A nanobody against a PASTA domain protein from Actinomycetospora

Let's begin with the surface that the nanobody covers. Our target is a beta-lactam-binding protein with a PASTA domain, from Actinomycetospora, and the site is a largely hydrophobic strand flanked by helices and loops. The structures are computed, and each mutation's effect is inferred from how a structure prediction model rates the interface, so nothing is measured.

Here is the target: MSEDTATTSSRPAARVPELTGVPVSEAHDRALDAGLLAVPENAFHTAAGRAHVGRQDPEPGTSVETGSIVRIWISSD

And here is the starting nanobody: QVQLVESGGGLVQAGGSLRLSCAASGFTVSKRNMYWYRQAPGKEREWVAAIEAVNGITEYADSVKGRFTISRDNAKNTVYLQMNSLKPEDTAVYYCYVYVGGEYWGQGTQVTVSA

Predicted complex (target, then binder):
């Protein structure tokens, strides 16, 4: 029994995970495990190697459709 | 060495179509999320489309949804952006992007849509 009555009933709900503070590769893995796609918003200058997520949108715990994006802002140490 | 090379840009009339290609080397496109971004003159670079590595889920910015299709050809290690029903607002340099131990961008390909 689905609680989802949205007009696009082909996608179940998913919950946005906590991505802030983790390495970018782990953030991609967490997003995928939740059925979501992480999208880097500031991905044209960030230094390679030790990059991590400094901010995300939507916030952790937000309910979205499976396959939705989660915007991330990458920070360098 | 990770490298991304975009091609297929050009001048097209509104309502027309173009197919962009992003040839990748130094990694396998089917094992990484792949992205298209664009940057219009005087605007910030914005996300356009993505294809997810594991399940092949595709997602699009609202402004292009229903008109653009991202796809990949694993045998050619290449990602595509099929752009249909082009509008003058789609005029931009289009970039391919991947994160593989670091961020990598292609050089970009110009798409110009005349009214």

Numbering runs sequentially along each chain, with no antibody scheme. The target's strand runs from L37 to P40. At the start, binder residues N33, A50 and E52 gather around its L37, while binder Y35 and Y37 hydrogen-bond to its backbone. On one side, binder W47 and E59 meet target I69; on the other, CDR3 reaches target V24 and A43. Each step changes the current lead, the best design so far.

1. We begin with Y35E in CDR1, and computed binding goes down sharply. The tyrosine lies against target V39 and P40 and hydrogen-bonds to the backbone of A38. With glutamate, the model cannot place the binder reliably. A shorter, charged side chain is probably a poor substitute for a ring on this nonpolar strand.

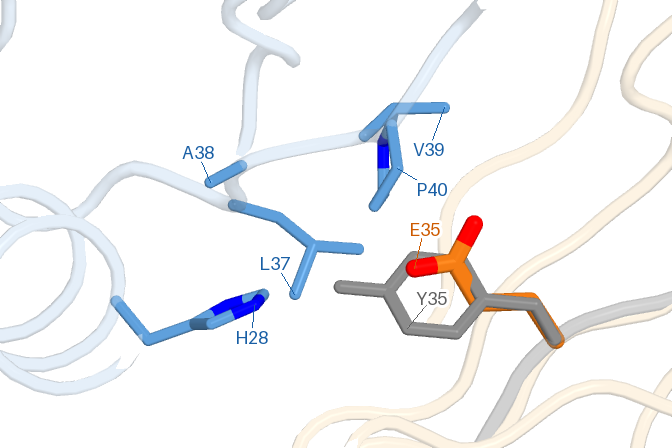
Y35E laid onto the earlier pose, with the old side chain gray, the new one orange, and target H28 and L37 to P40 blue. These views use one predicted model apiece and draw its polar contacts as dashes; the text follows the consensus of the predictions, so the two can differ.

2. Next comes Y35F+G102N+E103D, which is strongly disfavored by the calculation. In the current lead, binder G102 grazes target A48 and binder E103 rests on target A43; the variant has no dependable placement. Phenylalanine keeps the ring but lacks the hydroxyl that can bond to the target backbone. That may matter, but we cannot separate it from the CDR3 mutations.

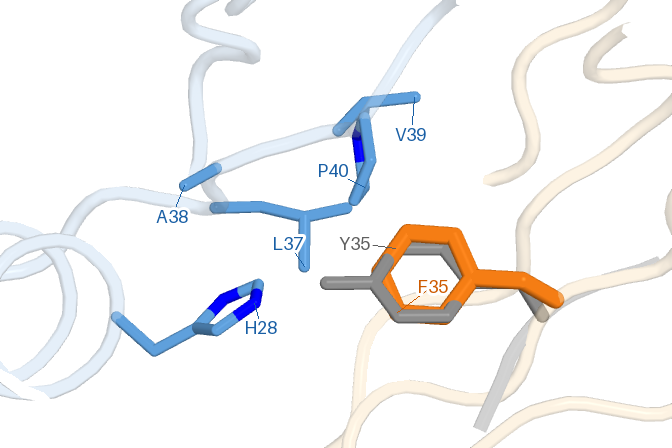
Y35F beside target H28 and L37 to P40.

3. With Y35Q, predicted affinity decreases steeply. Glutamine is neutral and can donate a hydrogen bond, yet the complex again becomes uncertain. So charge alone cannot explain step 1, and the likelier common cause is loss of the ring against target V39 and P40. We keep the tyrosine.

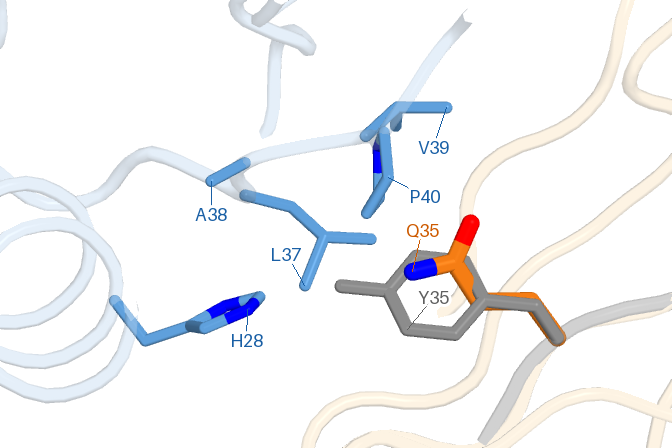
Y35Q laid onto the earlier pose, with target H28 and L37 to P40.

4. G102S, in CDR3, leaves computed binding essentially unchanged. A glancing contact with target A48 gives way to one with A47, and elsewhere binder I57 picks up target G67. This position seems peripheral enough to accept a small side chain, and the starting design remains the current lead.

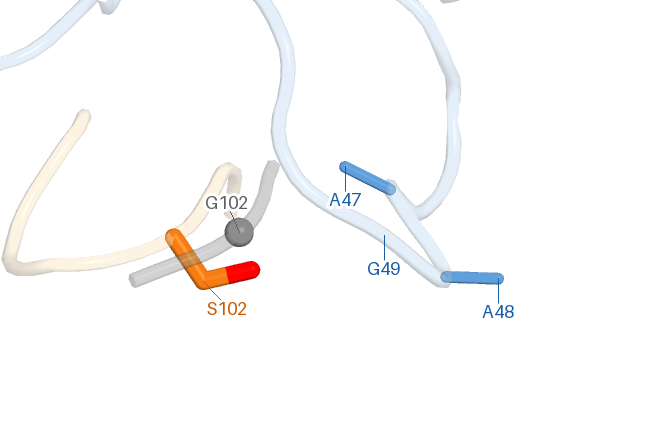
G102S near target A47, A48 and G49.

5. Now take E59Q in CDR2, which is predicted to improve binding. The glutamate forms a salt bridge with target R11 and touches I69. Glutamine gives up that bridge, keeps I69, reaches target L37 and hydrogen-bonds to the backbone of target G67, which binder I57 now contacts too. An amide can donate a hydrogen bond where a carboxylate cannot, which may suit this loop better. We carry E59Q forward.

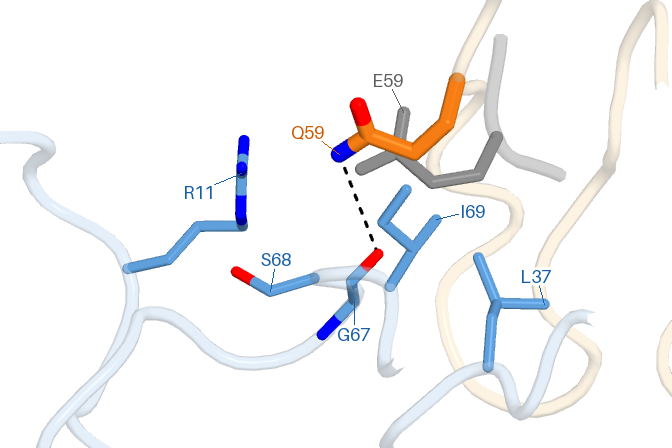
E59Q among target R11, L37, G67, S68 and I69.

6. Back in CDR1, N33A is predicted to weaken binding. In the current lead the asparagine leans on target L37, though its initial hydrogen bond to target H28 is absent. The alanine variant cannot be positioned with confidence, so we can only suspect that a methyl group covers too little of the leucine.

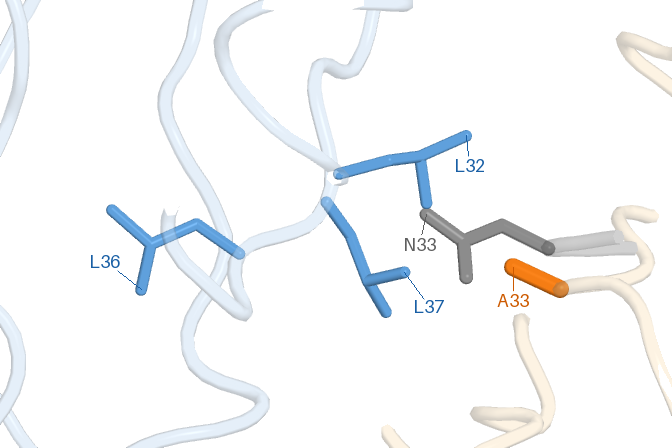
N33A with target L32, L36 and L37.

7. N33Y puts a large ring at the same position, and computed binding drops a long way. No trustworthy arrangement emerges to replace the asparagine's contact with target L37. With both a smaller and a larger residue disfavored, this spot may require a particular size and polarity.

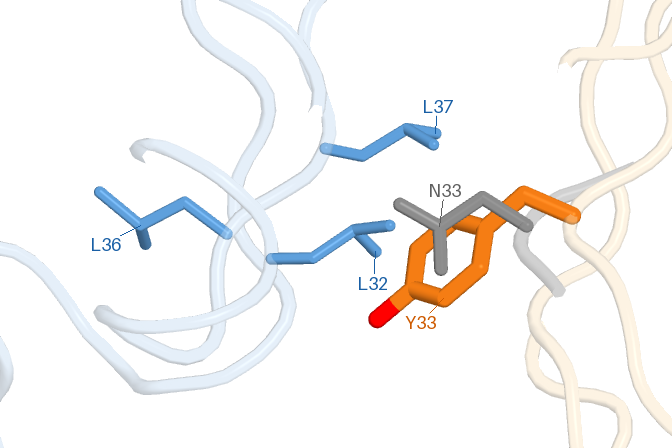
N33Y with target L32, L36 and L37.

8. One position earlier, R32L is disfavored by the calculation. Neither arginine nor leucine makes a lasting contact with the target, so the contacts do not explain this result.

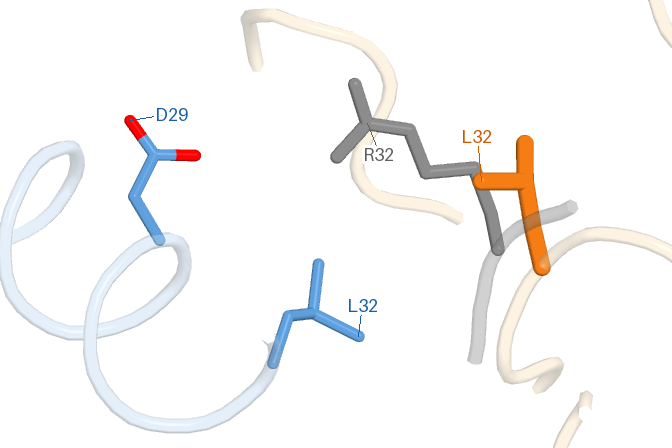
Binder mutation R32L, shown with target D29 and L32.

9. E52D shortens a CDR2 side chain, and predicted affinity decreases. Both residues touch target L37, and both carry a negative charge. Perhaps glutamate's extra methylene fits the leucine better, although the contacts show no clear difference.

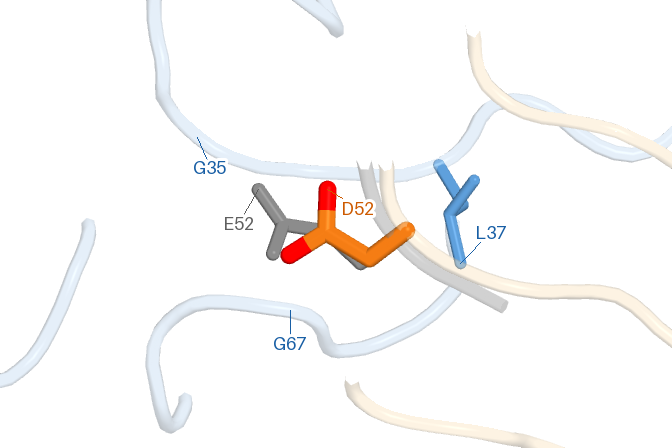
E52D beside target G35, L37 and G67.

10. At the same position, E52V is predicted to impair binding. Valine keeps target L37 and adds G67, and binder Y35 also gains L37. Notice that these added contacts bring no benefit. Aspartate and valine are both shorter than glutamate, so reach may be what matters, and E52 stays.

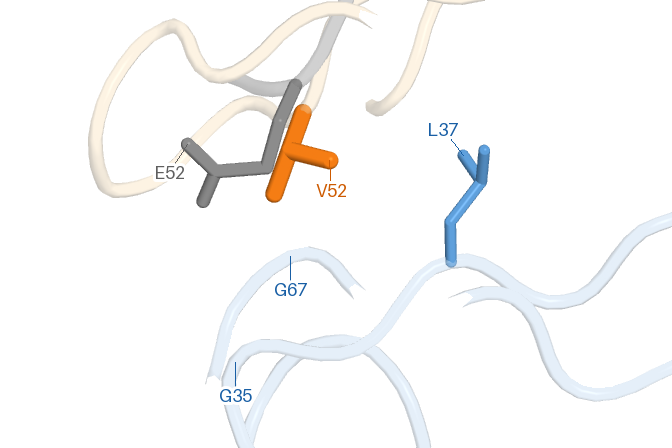
E52V beside target G35, L37 and G67.

11. With I57V, also in CDR2, computed binding goes down. The isoleucine sits against target R11 and G67, whereas valine has no persistent partner. The chemistry is nearly the same, so the missing carbon probably leaves the side chain just short of the target's loops.

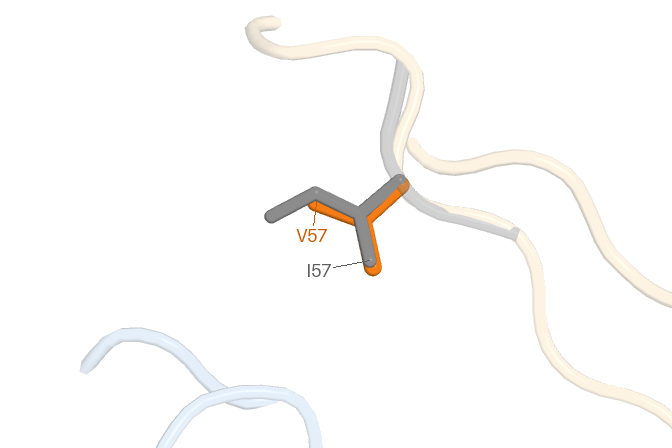
I57V with the old binder laid onto the new pose and no target residue close enough to draw.

12. The combination R32V+Y99H+E103V is predicted to strengthen binding. Binder position 32 still has no steady partner, and histidine keeps the tyrosine's current contacts with target S25 and H28. At 103, a glutamate that only skims target P40, F44, H45 and I74 becomes a valine seated on T46. A small nonpolar group plausibly suits that threonine's methyl, but we cannot credit any one mutation. All three enter the current lead.

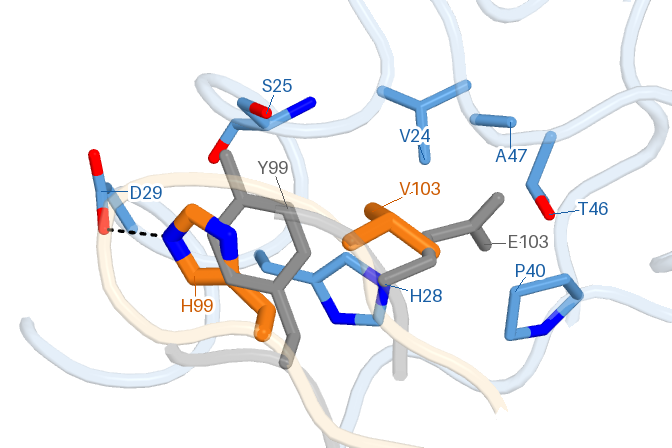
Y99H+E103V with target residues including S25, H28, P40 and T46.

13. Q59E+H99Y+V103E restores three starting residues, and predicted affinity decreases greatly. In the current lead, these positions supply the backbone bond to target G67 and contacts with target L37, I69, S25, H28 and T46. The variant has no reliable docking arrangement. It is simply the starting design plus R32V, so that mutation alone does not account for the gains so far.

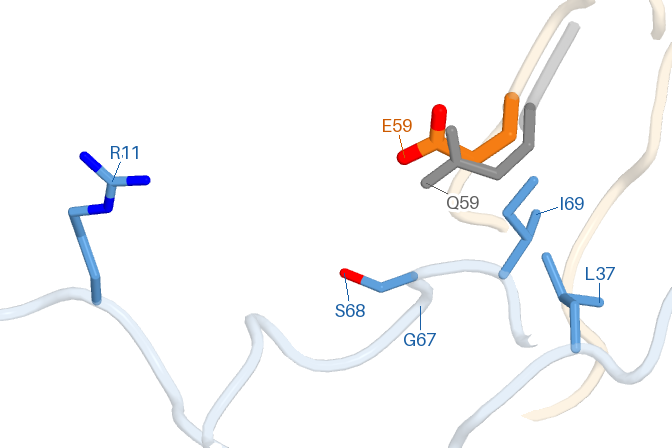
Q59E among target R11, L37, G67, S68 and I69.

14. G101K, in CDR3, is favored by the calculation. Neither glycine nor lysine holds a contact with the target, so the interface offers no direct explanation. Replacing a flexible glycine might restrict the loop, but that is conjecture. K101 joins the current lead.

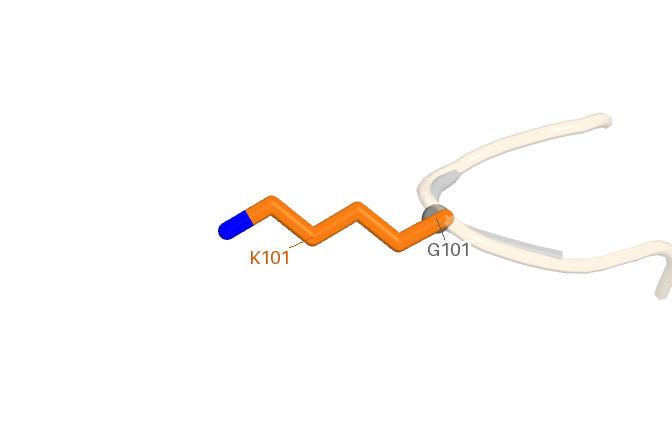
G101K, with no target residue near enough to be shown.

15. Now consider N33A+A53T+T58A: computed binding falls sharply. By this point binder N33 hydrogen-bonds to the backbone of target L36 and lies against L37; alanine loses the bond and scarcely reaches the leucine. Binder position 53 loses a faint contact with target L32, position 58 has no steady contact either way, and binder I57 comes off target G67. Position 33 is a natural suspect, though this step does not isolate it.

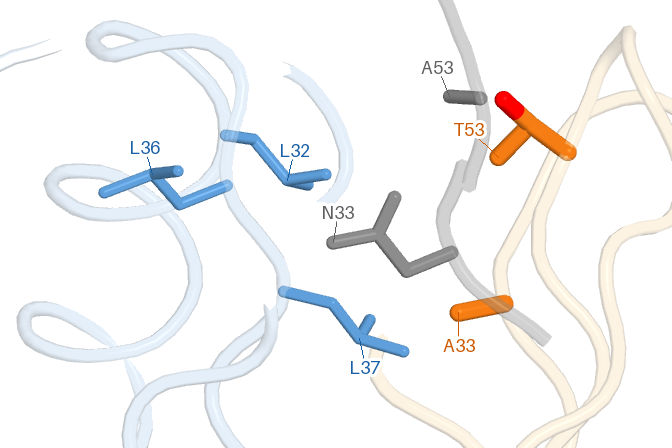
N33A+A53T near target L32, L36 and L37.

16. V103R is predicted to impair binding severely. Valine rests on target T46, and with arginine the model finds no convincing placement. A long, charged side chain may be hard to accommodate where a compact nonpolar one fits.

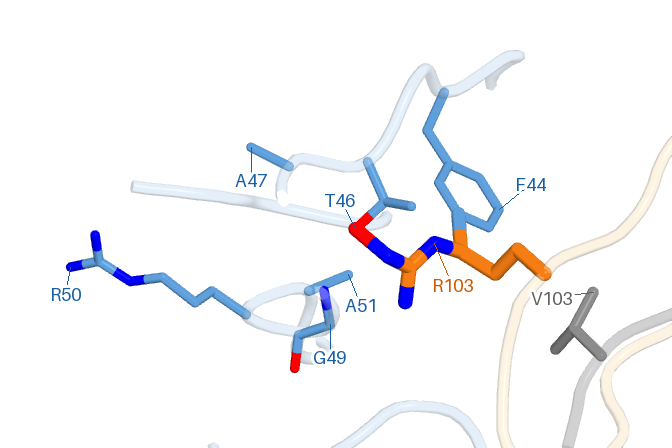
V103R with target F44, T46, A47 and G49 to A51.

17. N33I+E52Y+I57M is heavily disfavored by the calculation. Isoleucine at 33 touches target L32 and L37 but loses the backbone bond to L36. Tyrosine keeps target L37 without G67, and methionine lets go of target R11 and G67. Farther along, binder Y35 loses its packing against target A38 and V39, while binder Y37 shifts its packing from target A43 to P40. Together, these mutations seem to disturb the fit along the whole strand.

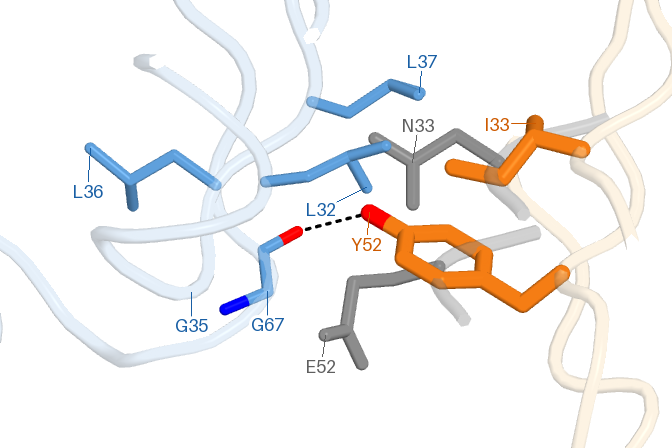
N33I+E52Y with target L32, G35, L36, L37 and G67.

18. N33A now comes alone, on a lead that has changed since step 6, and predicted affinity decreases steeply. The bond to target L36 disappears, and contact with L37 becomes marginal. Binder A50 also loses target L37, and binder I57 loses target R11 and G67, although binder Y37 gains packing against target P40. So N33A suffices for a large loss like that in step 15, and the asparagine probably helps hold CDR2 in place against the target.

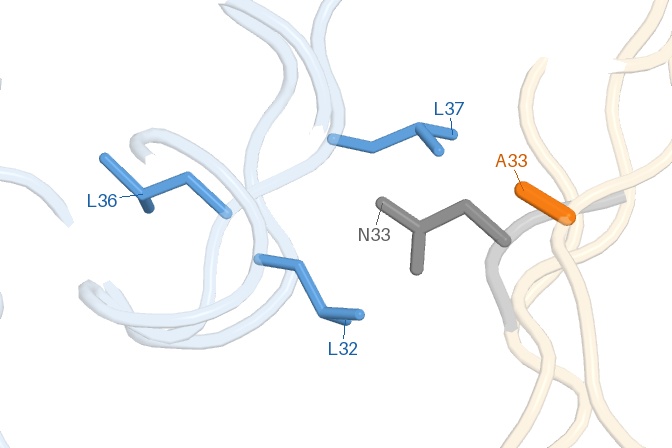
N33A beside target L32, L36 and L37.

The best design overall is the one from step 14, carrying R32V+E59Q+Y99H+G101K+E103V. Its computed binding is far better than that of the starting design, and its interface is predicted with confidence.

Here is its sequence: QVQLVESGGGLVQAGGSLRLSCAASGFTVSKVNMYWYRQAPGKEREWVAAIEAVNGITQYADSVKGRFTISRDNAKNTVYLQMNSLKPEDTAVYYCYVHVKGVYWGQGTQVTVSA

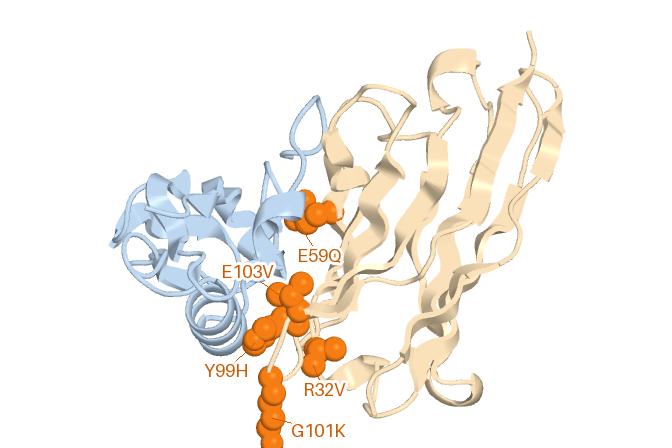
The final complex, with the target pale blue, the binder pale orange and side chains that differ from the start as orange spheres.

So what does this target want from a binder? The predictions favor covering its hydrophobic strand while hydrogen-bonding to exposed backbone. Binder N33 bonds to target L36, binder Y35 to target A38, binder Y37 to target P40, and binder Q59 to target G67. That points to a compact amide at 33, tyrosine at 35 and a neutral amide at 59.

Around that core, the calculation prefers the reach of binder E52 beside target L37, and of binder I57 against target R11 and G67. Binder W47, A50, Y97 and W105 complete the modelled interface, though they, like Y37, are never varied. In CDR3, H99 and V103 are favored as part of a group with V32, and K101 is favored without an evident contact.

The predictions argue against trading the ring at binder position 35 for a flexible polar chain, putting alanine or tyrosine at 33, shortening 52 or 57, and placing leucine at 32 or arginine at 103. On this surface, they favor side chains that fit closely and preserve the hydrogen bonds to the target's backbone.